Nanobody design against a thioesterase domain

A tryptophan, set in a strand among charged and polar neighbours, is the most distinctive residue of this site. The target is a thioesterase domain-containing protein from Alphaproteobacteria, possibly one domain of a longer chain, and the binder is a nanobody.

Target sequence: MSNSLPPFDPSEAAKFFFKHGHSGWLGLRYSAHADNWVELELPWREDLLGEPERAVLASGPIVSLMDMASGMSIWQAKGTFTPIATLDLRVDYQRPARERSAVWGRVECYRTTRSAAFVRGIAHDGDLDDPVAHVAGVFMTIDRDPRQGKVPAGQDAEGSQPGTGDA

Starting nanobody: QVQLVESGGGLVRPGGSLRLSCAASGSTSSIYAMGWYRQAPGKQRELVARIFKSGSTDYADSVKGRFTISRDNAKNAVYLQMNSLKPEDTAVYYCNARVDGPPPDRYWGQGTQVTVSS

That tryptophan is the target's W104. Both chains are numbered sequentially, without an antibody numbering scheme. Every structure and outcome here comes from computer modelling, and none has been confirmed by experiment. Each round makes replacements in the parent sequence, the best design so far, and is judged against it.

Round 1. What does D100→W + P102→Q do to the binder's CDR3 loop? D100 forms a salt bridge with target R98, and P102 rests against target R100. Prediction: the variant is a much poorer predicted binder, with no reliable placement on the target. Losing a charge pair or loosening a proline-rich loop could each be responsible. The starting sequence remains the parent.

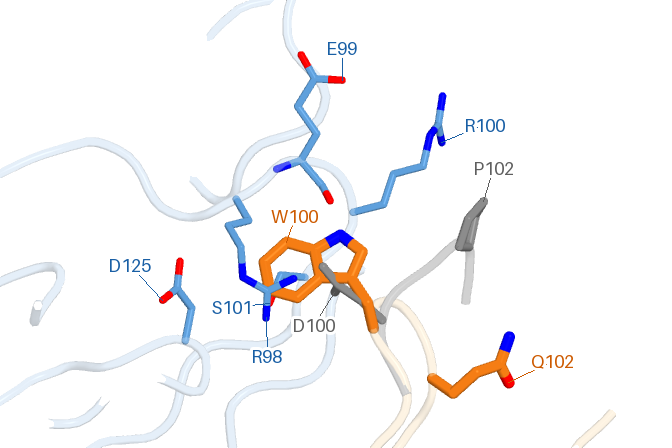
D100→W + P102→Q on the earlier pose near target R98 and R100, with old side chains gray, new ones orange and target residues blue. Here and below, any dashes link polar atoms that lie close in one sampled model; some don't hold up in repeat predictions, and the text doesn't count them.

Round 2. How does R50→D + G101→W fare? Binder R50, in CDR2, pairs with target E39 while lying near the like-charged target R106, and binder G101 grazes target R100. Prediction: the modelled interface deteriorates sharply, and no dependable pose emerges. An aspartate facing E39 would turn attraction into repulsion, though a tryptophan in place of glycine might also distort CDR3. Neither is kept.

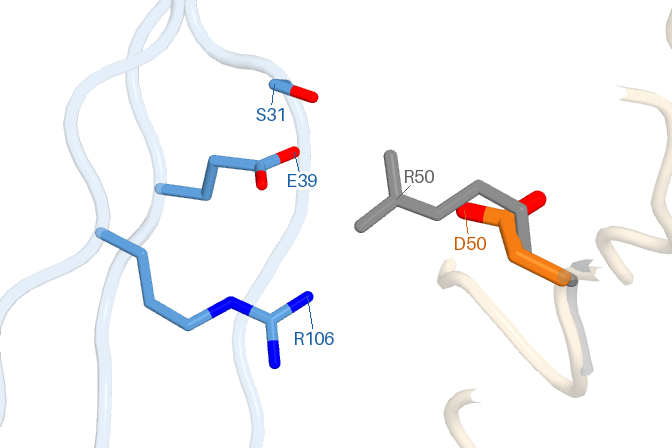
R50→D on the earlier pose, with target S31, E39 and R106.

Round 3. What follows from Y32→F + R106→E? Binder Y32, in CDR1, only brushes target R98 and G126. Binder R106, in CDR3, forms a salt bridge with target E41 but sits close to target R29. Prediction: this is a far better predicted binder, and it becomes the parent sequence. The pose shifts, F32 packs on target W104, and E106 has no steady partner. Binder L47 gains a backbone hydrogen bond with target H33, and binder S56 trades its bond to target D129 for one to the L128 backbone. Aromatic packing and relief of repulsion from R29 are both plausible causes.

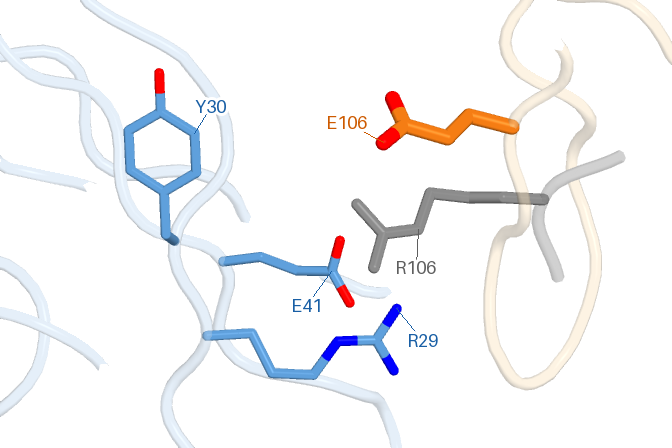
R106→E with target R29, Y30 and E41.

Round 4. What happens with R98→Y alone? This CDR3 arginine hydrogen-bonds to the side chain and backbone of target S31 and forms a salt bridge with target E39. Prediction: the modelled interface deteriorates severely, leaving no credible pose. Tyrosine lacks arginine's charge and flexible reach, which probably suit this acidic, polar stretch of the target. R98 stays.

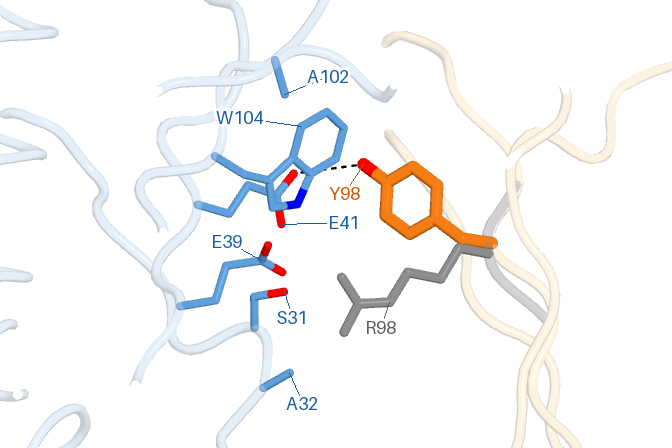
R98→Y with target S31, E39, E41 and W104.

Round 5. Where does T57→V + P102→F lead? Binder T57 makes only glancing contact with target L128, and binder P102 now has no steady partner. Prediction: the result is a poorer predicted binder and is dropped. V57 stays just as peripheral, while F102 packs on target W44 and R45. Meanwhile the framework loses two hydrogen bonds, from binder Q44 to the target F8 backbone and from binder L47 to target H33. The new packing may come at the expense of those distant contacts.

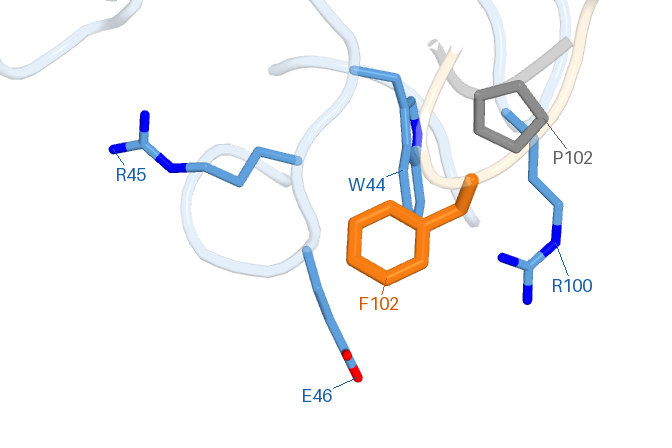
P102→F with target W44, R45, E46 and R100.

Round 6. How does CDR2 respond to S54→K + S56→I? Binder S54 packs against and hydrogen-bonds to target D127, and binder S56 bonds to the target L128 backbone. Prediction: the modelled interface deteriorates greatly, so both serines stay. K54 does form a salt bridge with D127, and I56 packs on D127 and L128, but binder D58 leaves target W37 and binder P104 leaves target E41. The contacts do not readily explain so large a drop.

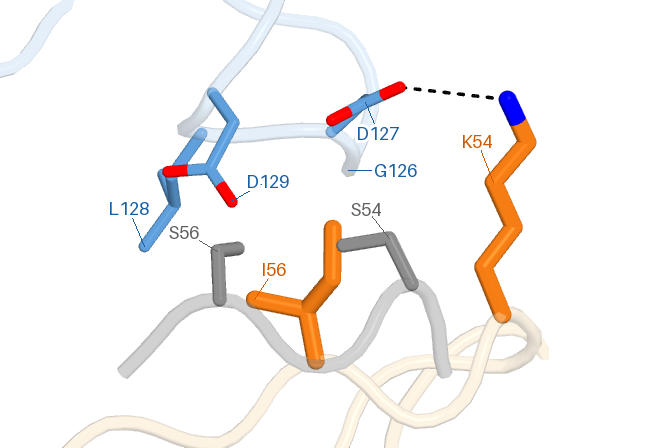
S54→K + S56→I with target G126, D127, L128 and D129.

Round 7. What comes of S56→L + P103→S? Binder S56 has its hydrogen bond to the target L128 backbone, and binder P103 lightly touches target R29. Prediction: a much poorer predicted binder results, without a trustworthy pose, and the parent sequence stands. Leucine cannot make the serine's hydrogen bond, and CDR3 loses a stiffening proline, but the two effects cannot be separated.

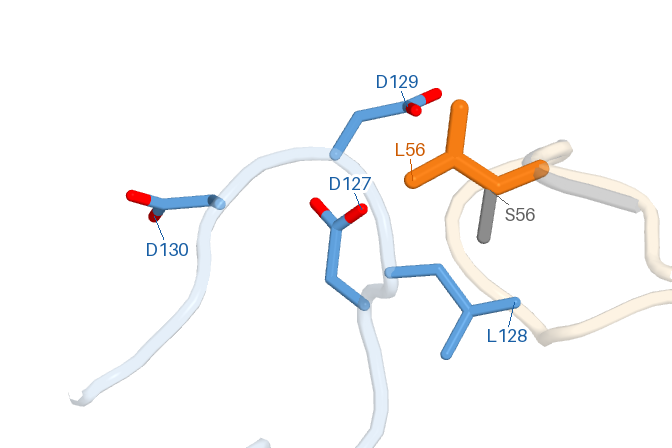
S56→L on the earlier pose, with target D127, L128 and D129.

Round 8. What is the effect of S54→R + R98→Y? Binder S54 bonds to target D127, while binder R98 engages target S31 and E39. Prediction: the modelled interface deteriorates steeply, with no convincing pose, and both replacements are discarded. R98→Y does this alone in round 4, so all we learn of R54 is that it offers no rescue.

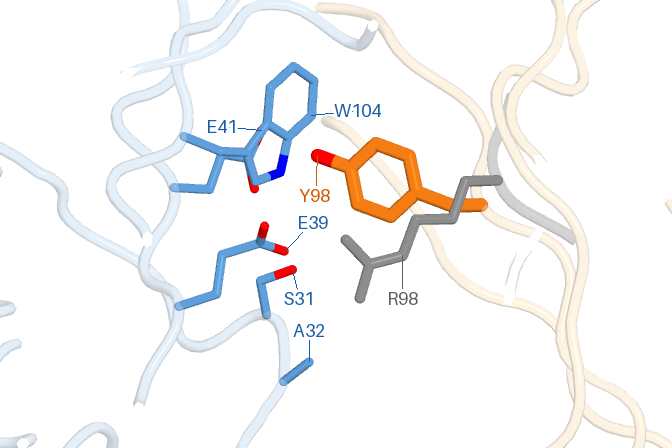
R98→Y with target S31, E39, E41 and W104.

Round 9. What does P102→N do by itself? This binder proline has no lasting contact with the target. Prediction: the variant is a better predicted binder and takes over as the parent sequence. N102 packs on target W44. Phenylalanine also reaches W44 in round 5, so that contact is no guarantee of a gain. A smaller, polar side chain may get there without disturbing the rest of the interface.

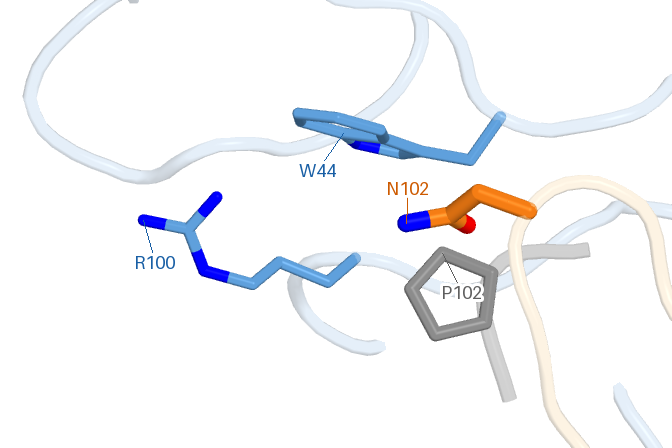
P102→N with target W44 and R100.

Round 10. How does F52→L + P103→T compare with the parent? Binder F52, in CDR2, lies on target H124, G126 and L128, and binder P103 now packs on target R29 and P43. Prediction: the modelled interface holds about level, and the parent is retained. L52 keeps G126 and L128 but loses H124, and T103 has no steady contact. In a shifted pose, binder R98 gives up target E39 and bonds to the target Y30 backbone. Leucine seems to preserve enough nonpolar packing at 52.

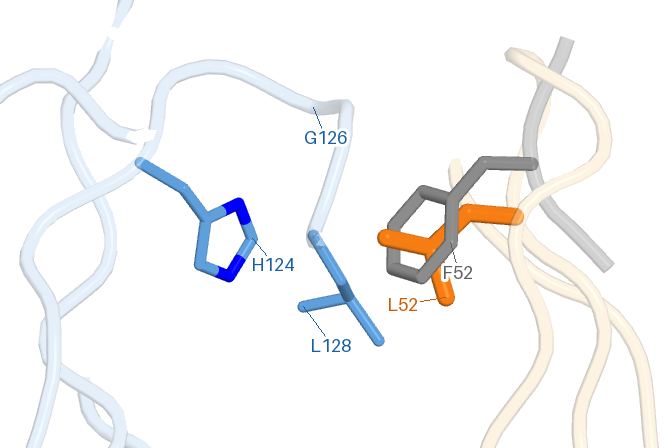
F52→L with target H124, G126 and L128.

Round 11. What about F52→Y + S54→E? Binder F52 covers target H124, G126 and L128, and binder S54 hydrogen-bonds to target D127. Prediction: this pair makes a far poorer predicted binder, with no reliable pose, and is set aside. Glutamate beside D127 would be expected to repel it, and the tyrosine hydroxyl may fit badly too. Neither is tested alone.

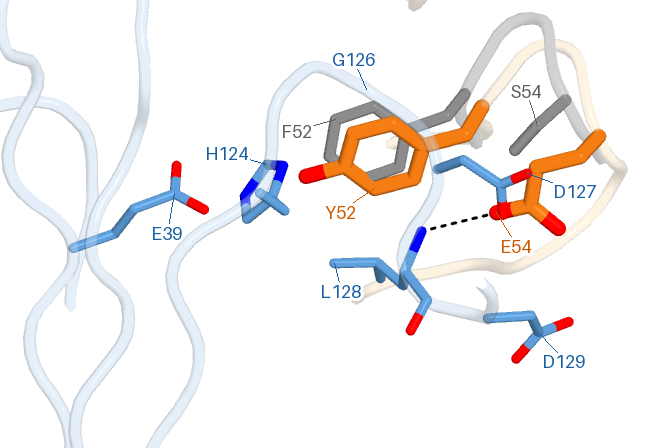
F52→Y + S54→E with target H124, G126, D127 and L128.

Round 12. What results from D58→F + N102→T? Binder D58, in CDR2, forms a salt bridge with target R106 and packs on target W37 and L128. Binder N102 touches target W44. Prediction: the modelled interface deteriorates badly, and the parent is unchanged. The nanobody adopts a different pose, with F58 on target R98 and G126 and T102 bonded to the target D35 backbone. The lost salt bridge may have helped fix the orientation, though T102 could share the blame.

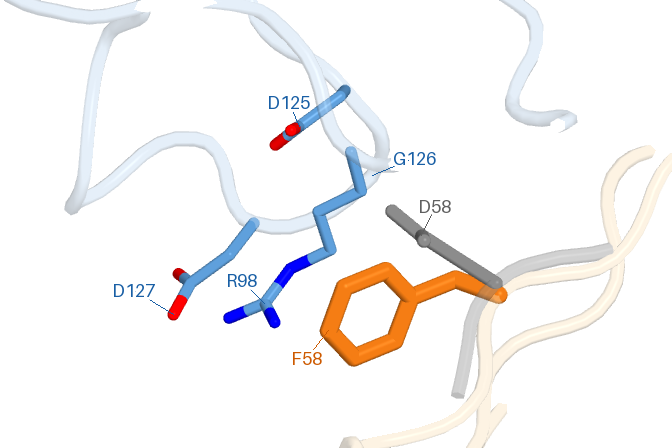
D58→F, with the old binder laid onto the new pose, near target R98, D125, G126 and D127.

Round 13. What does the single replacement F52→S bring? The binder's ring packs on target H124, G126 and L128. Prediction: the variant is a much poorer predicted binder and cannot be placed with confidence, so F52 stays. Since leucine is tolerated in round 10, the likely requirement is nonpolar bulk, which serine lacks.

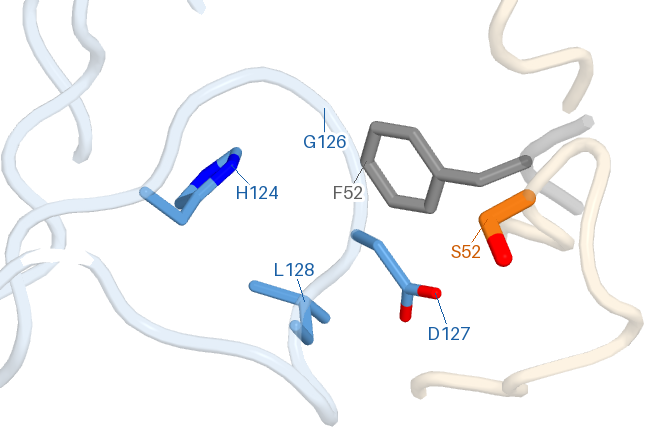
F52→S with target H124, G126, D127 and L128.

Round 14. How does E106→I turn out? Binder E106 has no stable contact with the target. Prediction: the modelled interface is essentially unchanged, and E106 is retained. Isoleucine finds no partner either. This suggests that any contribution from this position in round 3 comes from removing arginine rather than adding negative charge.

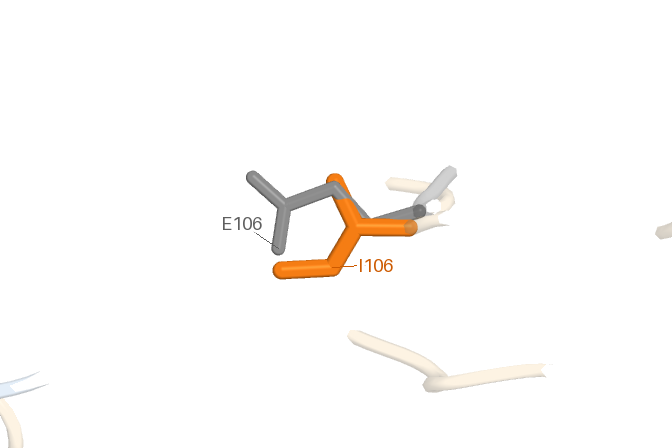
E106→I, with no target residue close enough to be drawn.

Round 15. What do F32→N + S56→Y do together? Binder F32 packs on target W104, and binder S56 touches target L128 and bonds to its backbone. Prediction: the modelled interface improves, and the variant becomes the parent sequence. N32 still packs on W104 and adds a hydrogen bond to target E41, while Y56 spreads across target D127, L128 and D129. As the pose shifts, binder Y37 and R50 gain hydrogen bonds to target S31, and binder S54 loses its bond to D127. Either replacement could drive the gain. Tyrosine's broad ring and polar tip may suit this acidic loop better than isoleucine or leucine.

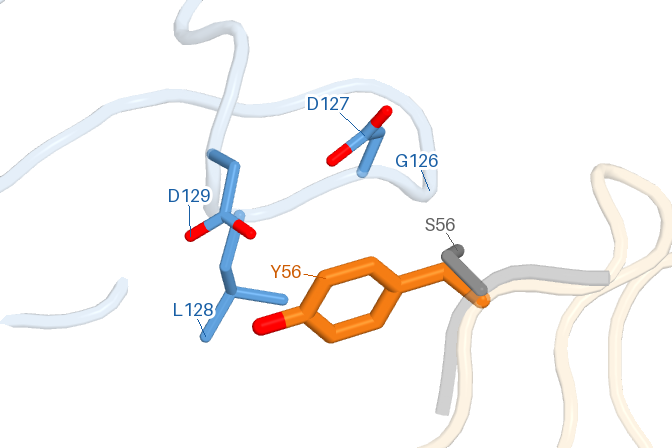
S56→Y, with the old binder laid onto the new pose, near target D127, L128 and D129.

Round 16. What does V99→Q change? Binder V99, in CDR3, makes only slight contact with target R29. Prediction: the variant is neither a better nor a poorer predicted binder to any clear degree, and V99 stays. Q99 hydrogen-bonds to R29 through its backbone, so the side chain probably matters little.

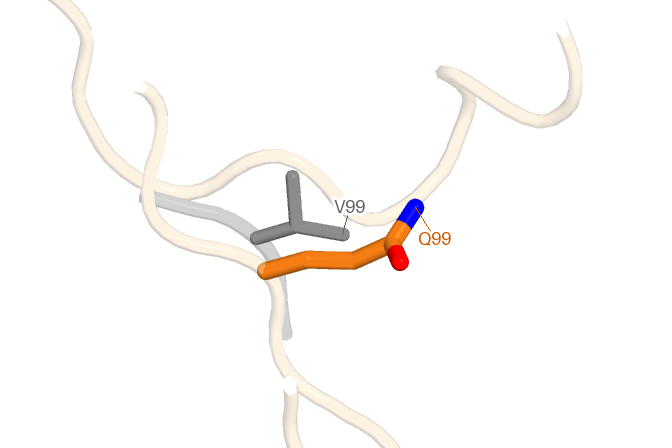
V99→Q, with no target residue near enough to be drawn.

Round 17. What is the outcome of Y56→S + R98→H? Binder Y56 lies across target D127, L128 and D129. Binder R98 now pairs with target E41, bonds to the Y30 backbone and packs on S31, close to the like-charged R29. Prediction: the modelled interface deteriorates, and neither replacement is kept. S56 regains its bond to the L128 backbone, and H98 hydrogen-bonds to E41 and packs on target W104. Binder N32 loses W104, and binder Q44 loses its bonds to target F8 and H33. Reduced loop coverage and the missing salt bridge may both contribute.

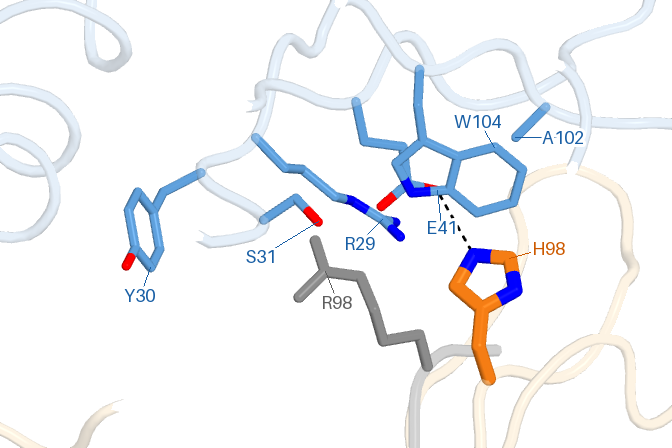
R98→H with target R29, Y30, S31, E41 and W104.

The best design overall comes from round 15 and carries Y32→N + S56→Y + P102→N + R106→E. It is a far better predicted binder than the start, with a confidently modelled interface.

Final nanobody: QVQLVESGGGLVRPGGSLRLSCAASGSTSSINAMGWYRQAPGKQRELVARIFKSGYTDYADSVKGRFTISRDNAKNAVYLQMNSLKPEDTAVYYCNARVDGNPPDEYWGQGTQVTVSS

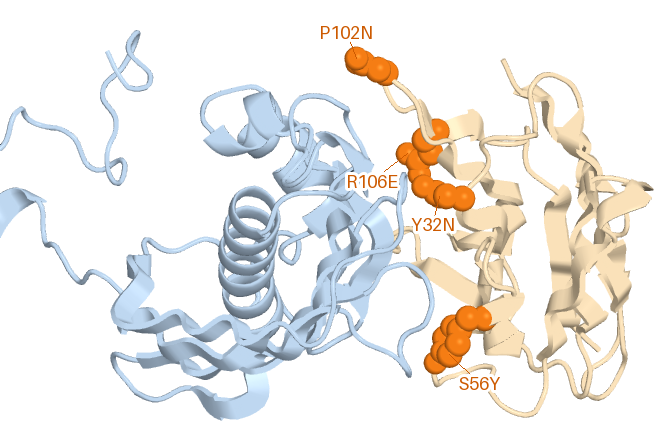
The final complex, with the target pale blue, the binder pale orange and the side chains that differ from the start as orange spheres.

What does this target want from a binder? The predictions favor arginine at binder 98, facing target E39 and E41, and nonpolar bulk at binder 52, against target H124 and G126. Single replacements support both. With less direct evidence, they favor keeping the salt bridges from binder R50 to target E39 and from binder D58 to target R106, along with the framework hydrogen bonds of Y37 and Q44.

They also favor a residue at binder 32 that reaches target W104, with asparagine adding a bond to E41, and tyrosine at 56 over the target's D127 to D129 loop. Asparagine is preferred to proline at binder 102, although its W44 contact does not persist in the final model. Binder 99 and 106 appear tolerant of the replacements tried in isolation.

The changes to avoid are tyrosine at binder 98, serine at 52 and probably long, charged residues at 54, though those are only tested in pairs. Above all, the predictions favor preserving the whole pose, since a new salt bridge or aromatic contact can accompany a poorer modelled interface.